Review of a minibinder against a phospholipase/carboxylesterase/thioesterase domain

The target is a phospholipase/carboxylesterase/thioesterase domain-containing protein from the Terrabacteria group.

Target sequence: MPTLSLVHITQPPRKALQTASPLLLLLHGVGSHEGDLVQLAPFLDGRFFVISARAPVTLAPGMYAWFEVQLDPVRPIINPQQAESSRIRLVGFIDEAIETYRLDPSRVYLMGFSQGAIMSLSVALTRPEKVAGIVAMSGRILPEIAPMIASPKALRGLPIFVAHGTEDQILPVHHGRAARDLLQRLPVALT

Starting design: MTAKERAEYTVKLLRLYLPEDNKEANEVMDKMLTEDMTEEKLEKYGEELRKIMKKVYAPVLGNF

Computed backbone of the complex, before any changes:
Amino acid sequence: MPTLSLVHITQPPRKALQTASPLLLLLHGVGSHEGDLVQLAPFLDGRFFVISARAPVTLAPGMYAWFEVQLDPVRPIINPQQAESSRIRLVGFIDEAIETYRLDPSRVYLMGFSQGAIMSLSVALTRPEKVAGIVAMSGRILPEIAPMIASPKALRGLPIFVAHGTEDQILPVHHGRAARDLLQRLPVALT
Amino acid sequence: MTAKERAEYTVKLLRLYLPEDNKEANEVMDKMLTEDMTEEKLEKYGEELRKIMKKVYAPVLGNF
């Protein structure tokens, strides 16, 4: 495996194209690892070059995060510097992956769960030119990215799928509704 | 892992990544949890779920 700025697993397309392959980049949730989401690959279109990336913060062996969350009796407190560092690293990693694996830079898709969905939204909304669309499962939009959200012109028509699974009844549902409300005010192609 | 254990793991994973109210997917996953599982059934149900996933995400992932 080539060494890039994030540890990762690749799954080459099952149905290789004559041209550069589209990239599907899978971003796991807090306390998970790159082996978790790669198991979705058989259920996704066989033309994708699939990459499952390990988040850069080590919580414990086999447990990684895009940013740490400090427990608080009222609500969790995120580490905003780590979240911003991870956003920048993901943008750079996309460029590295395209070059290294000879992928199609116009067909890059992110698919994330929990923190991975948060990171997918953060990358797509601040750097929409880097992605062709995202799937964000159980994520939210960090207020820290608000000053960096791209112009309406840059966001117009960007495909964004937002959904919530039934994980914990307390946090996931209300975060999905808040993210959907904000996205509805942007000219993205929201599903 | 046995075929049954793999089916249970697959259902657990996909329930995180599919809309909970998708009746077509839920029907397939219920079969995977209740039937005696073989490698052939896993392949069959996996293909059905792949087609469902393709339809669910088509608006974003481009209908390949």

The 64-residue binder docks mainly through helices 1 and 3. Its T10, L14, R50 and M53 surround target F43, while L13 and Y17 lie against target L40 and its neighbours. Binder V56, Y57, V60 and L61 cover largely nonpolar target strands that include V135 and F161, and the terminal F64 rests near target R47 and F48. All structures and binding effects here come from computation, not experiment.

Design 1. P19L changes a binder loop residue that only grazes target F161. The variant is predicted to bind more tightly and becomes the current lead. L19 packs against target A163, and binder Y17 gains a hydrogen bond to target D36, while binder L16 and E20 lose their packing on target F113 and T166. The benefit may come from this wider resettling as much as from leucine itself.

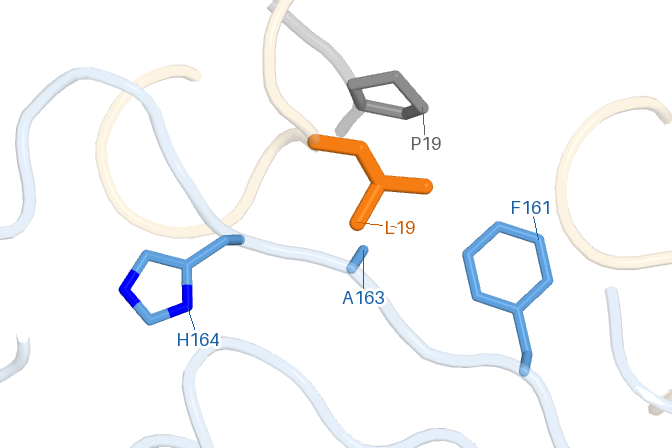
P19L beside target F161, A163 and H164, with the old side chain gray, the new one orange and target residues blue. Only one of the repeated predictions is pictured each time, with dashes for its possible hydrogen bonds; the text counts only contacts that most of the models share.

Design 2. L14Y/E20G alters a helix 1 leucine that touches target F43 and a loop glutamate with no consistent contact. Predicted binding is far weaker, and no reliable pose emerges. Tyrosine may crowd the F43 site, or glycine may loosen the loop, but the two effects cannot be separated.

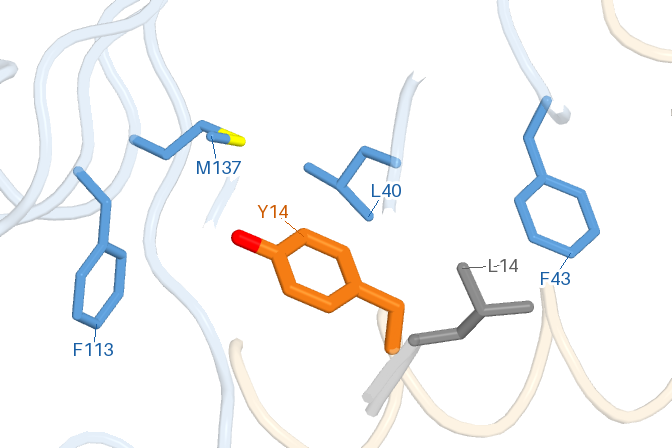
L14Y, overlaid on the earlier pose, with target L40, F43, F113 and M137.

Design 3. T10I replaces a helix 1 threonine lying against target F43. This design is predicted to bind more weakly. I10 still touches F43, and binder L18 picks up target L40 and M137, but binder L19 and P59 lose target A163 and T191. The larger side chain may shift the binder enough to cost contacts elsewhere.

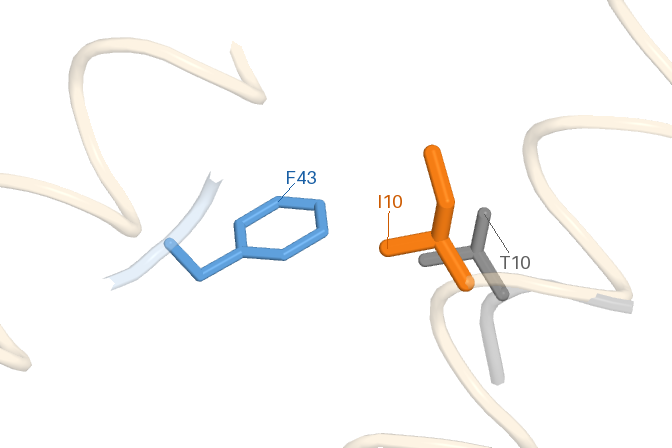
T10I next to target F43.

Design 4. L49R substitutes a helix 3 leucine that also packs against target F43. The model predicts much weaker binding and cannot place the binder with confidence. A charged group probably fits poorly in the nonpolar cluster around that ring.

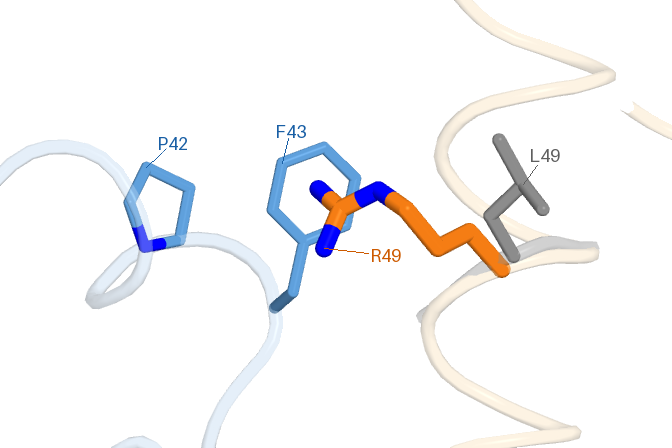
L49R, superimposed on the earlier pose, with target P42 and F43.

Design 5. L61Y changes the helix 3 residue nestled among target F48, Y109 and V135. Predicted affinity drops sharply, leaving no trustworthy pose. A hollow that suits leucine may lack room for a rigid ring and its hydroxyl.

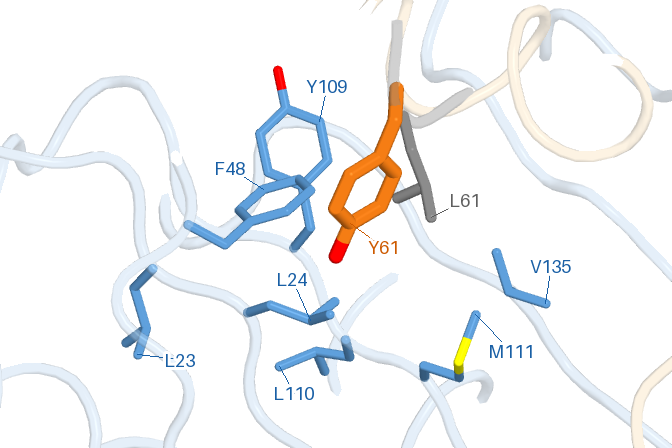
L61Y, overlaid on the earlier pose, among target L23, L24, F48, Y109, L110, M111 and V135.

Design 6. F64E replaces the terminal phenylalanine, which contacts target P22, R47, F48, R107 and Y109 and hydrogen-bonds to R47 through its backbone. The variant is expected to bind far more weakly, and its placement is uncertain. Despite the nearby arginines, this site seems to need nonpolar packing more than a complementary charge.

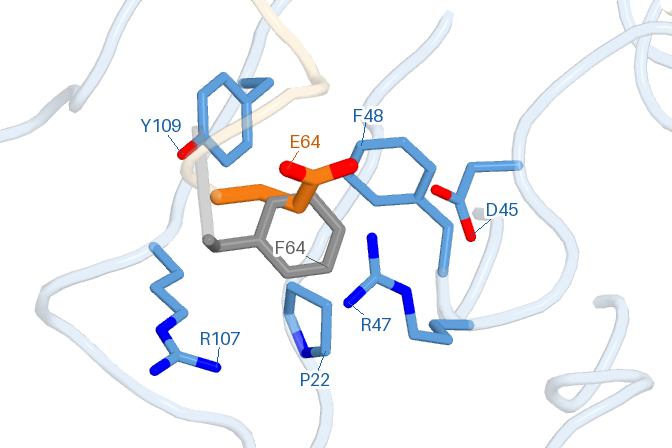
F64E, set on the earlier pose, with target P22, D45, R47, F48, R107 and Y109.

Design 7. V56A shortens a helix 3 side chain resting on target F161. Binding is predicted to weaken, and the pose becomes unreliable. Alanine may be too short to cover the aromatic ring.

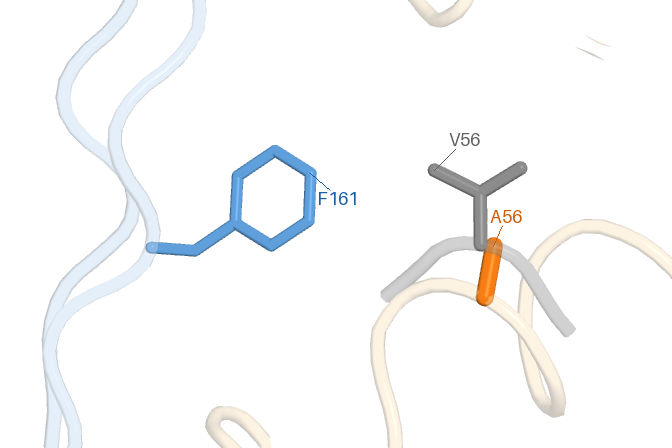
V56A beside target F161.

Design 8. Y17H/V60I changes both main helices. Binder Y17 hydrogen-bonds to target D36 and packs against L37, L40, F113 and M137, while binder V60 sits on target G133, I134 and P159 through F161. The pair is predicted to bind much more weakly, with no dependable pose. Histidine may fall short of tyrosine's partners, or isoleucine may overfill a close fit, and either could account for the loss.

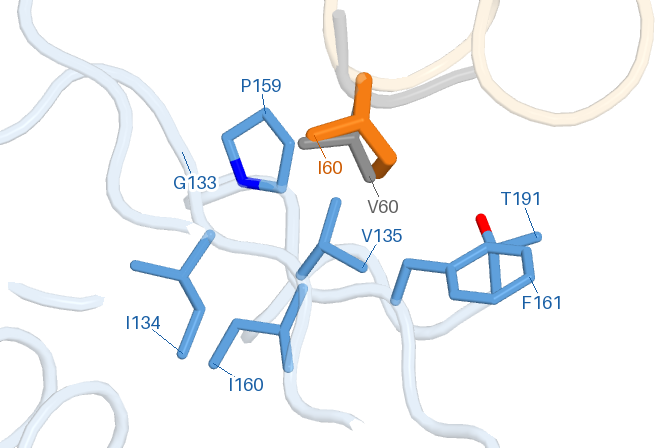
V60I with target G133, I134, V135, P159, I160, F161 and T191.

Design 9. E20T alters the loop glutamate, which has no lasting target contact in the current lead. Predicted binding is essentially unchanged, and the substitution is not kept. T20 finds no steady partner either, which may explain the indifference, although binder Y57 and P59 lose contact with target M111 and T191.

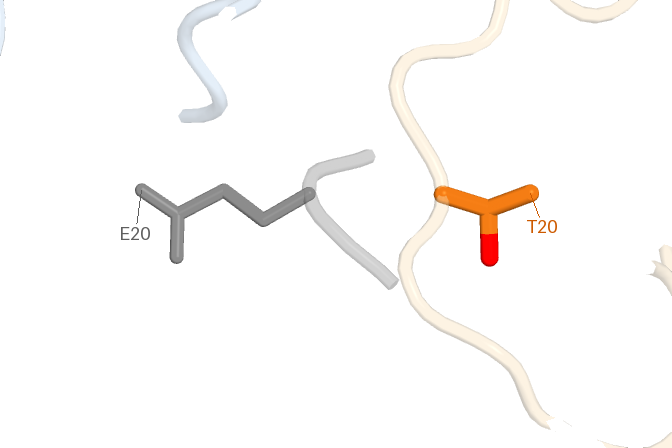
E20T, with the old binder overlaid on the new pose and no target residue near enough to draw.

Design 10. Y57F removes the hydroxyl from a helix 3 ring that packs against target M111, V135 and F161. This variant is predicted to bind more tightly and takes over as the current lead. F57 keeps those partners and adds target L44. The likely reason is that a hydroxyl is costly to bury on such a nonpolar surface, and the ring settles better without it.

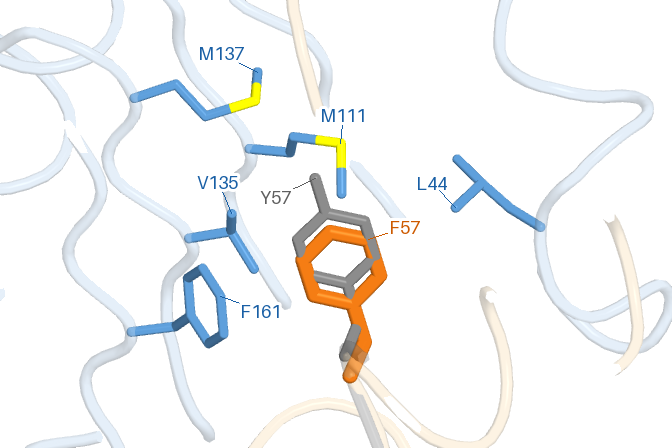
Y57F among target L44, M111, V135, M137 and F161.

Design 11. R50G removes a helix 3 side chain that packs on target F43 and hydrogen-bonds to the backbone of target P42, close to the like-charged target R14. Weaker binding is predicted. G50 hardly reaches F43 and loses the hydrogen bond, which apparently outweighs any relief from repulsion. Glycine may also destabilize the helix.

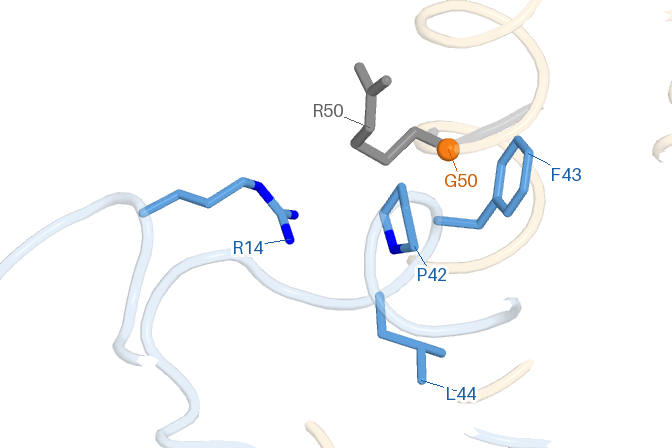
R50G with target R14, P42, F43 and L44.

Design 12. V60Y/F64Y places tyrosine at the binder valine lying over target G133, I134 and P159 through F161, and at the terminal residue beside target R47 and F48. The design is predicted to bind far more weakly and has no convincing pose. Crowding at position 60 is plausible, though the new hydroxyl at 64 may contribute.

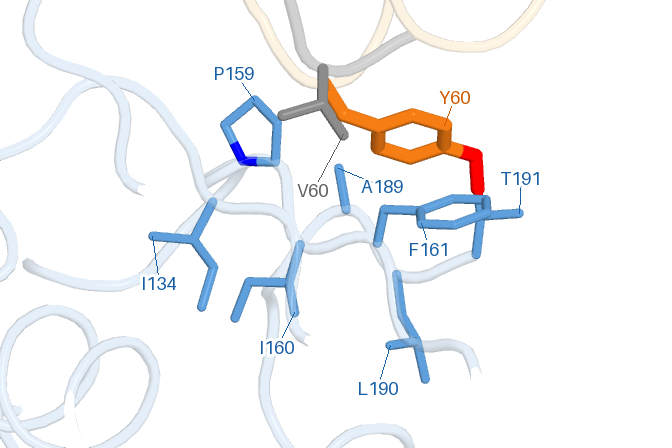
V60Y with target I134, P159, I160, F161, A189, L190 and T191.

Design 13. R50I puts a branched nonpolar residue in place of the arginine that contacts target P42 and F43. It is predicted to bind more weakly than the current lead. I50 packs against F43, but the hydrogen bond disappears and binder L49 loses touch with that ring. As with glycine, the result suggests that arginine's reach and polar tip are useful here.

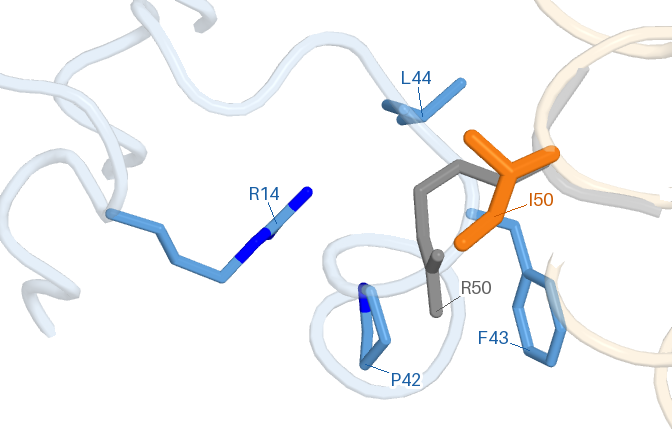
R50I with target R14, P42, F43 and L44.

Design 14. V56P changes the helix 3 valine that covers target F161. A large loss of affinity is predicted, and the binder has no well-defined placement. Proline lacks the backbone hydrogen a helix needs, so it probably distorts the segment carrying binder F57, V60 and L61.

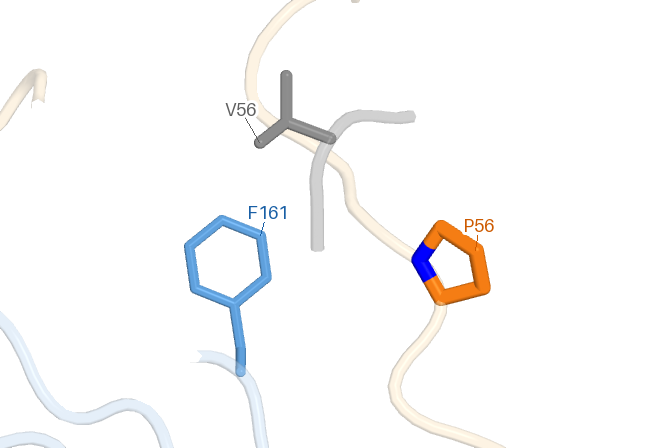
V56P, overlaid on the earlier pose, beside target F161.

Design 15. L16R replaces a helix 1 leucine that now only brushes target F113. Tighter binding is predicted, making this the current lead. R16 touches F113 just as lightly, so the contacts do not explain the gain.

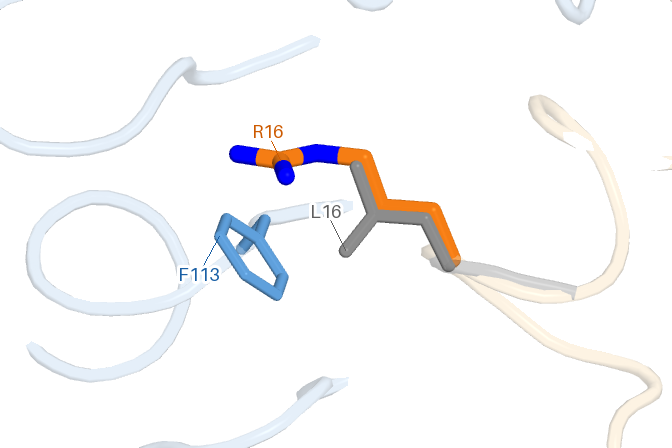
L16R near target F113.

Design 16. L19P/G46K restores proline at a loop position that by now has no stable contact, and adds a side chain to a helix 3 glycine just within reach of target F43. Together they are predicted to bind more tightly, and both enter the current lead. P19 packs on target F161 and A163, K46 lies against target F43, and binder V60 gains target V135. Binder L18 loses target M137, and binder E20 loses a hydrogen bond to the backbone of target T166. Lysine may add packing and steady the helix, and proline may order the loop, but neither can be credited alone.

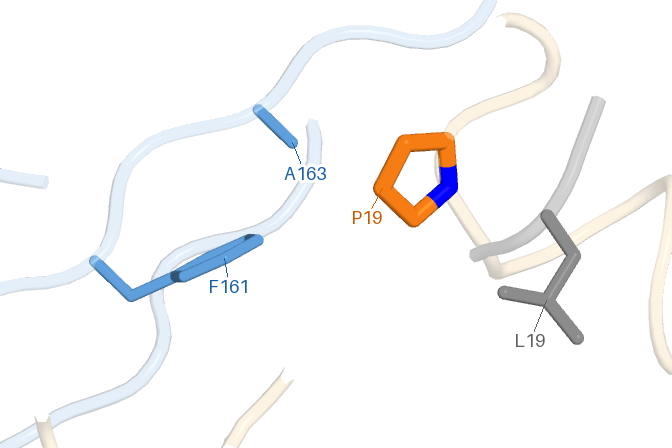
L19P, with the old binder overlaid on the new pose, beside target F161 and A163.

Design 17. V56Q/F64V changes the binder residue on target F161 and the terminal ring among target P22, R47, F48, R107 and Y109. Predicted affinity stays about level, so the current lead stands. Q56 still packs on F161. V64 trades target R107 for D45 and keeps the other contacts, including the backbone hydrogen bond. Both replacements seem to preserve enough packing, though opposing effects could cancel.

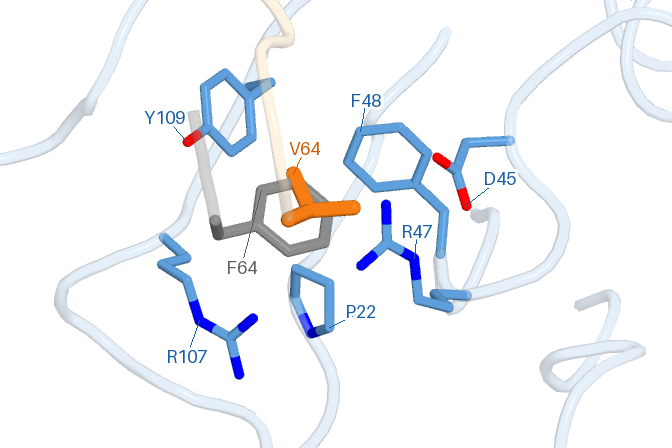
F64V with target P22, D45, R47, F48, R107 and Y109.

The best overall is design 16, which differs from the start by L16R/G46K/Y57F, with position 19 back to proline. It is predicted to bind far more tightly than the starting design, and its interface is modelled with confidence.

Final design: MTAKERAEYTVKLLRRYLPEDNKEANEVMDKMLTEDMTEEKLEKYKEELRKIMKKVFAPVLGNF

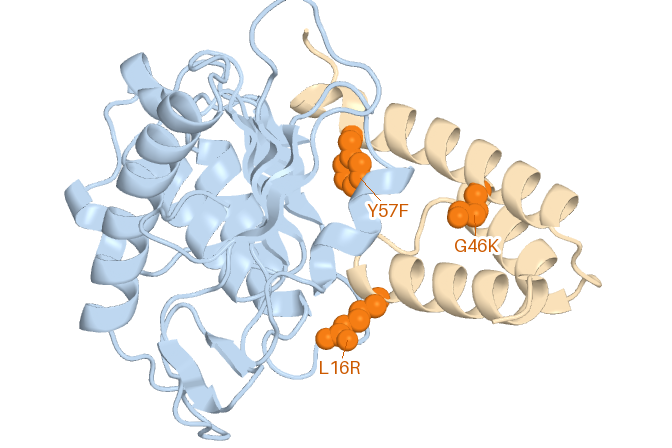
The final complex, with the target pale blue, the binder pale orange and side chains that differ from the start as orange spheres.

The predictions favor close nonpolar packing on two parts of this target. Around target F43, they favor binder T10, L14, L49 and M53, joined by the long side chains of K46 and R50. Arginine at 50 outperforms glycine and isoleucine, although its hydrogen bond to target P42 is not seen in the final model. Nearby, binder Y17 combines packing with a hydrogen bond to target D36, and the peripheral position 16 favors arginine over leucine.

On the target's strands, the predictions favor phenylalanine at binder position 57, leucine at 61 and a side chain at 56 large enough to cover target F161 without breaking the helix. Valine is the safest choice at 60, though larger residues were tried only in pairs. Position 64 appears to need a nonpolar side chain, while position 20 accepts glutamate or threonine. The substitutions to avoid are isoleucine at 10, arginine at 49, alanine or proline at 56, tyrosine at 61 and glutamate at 64.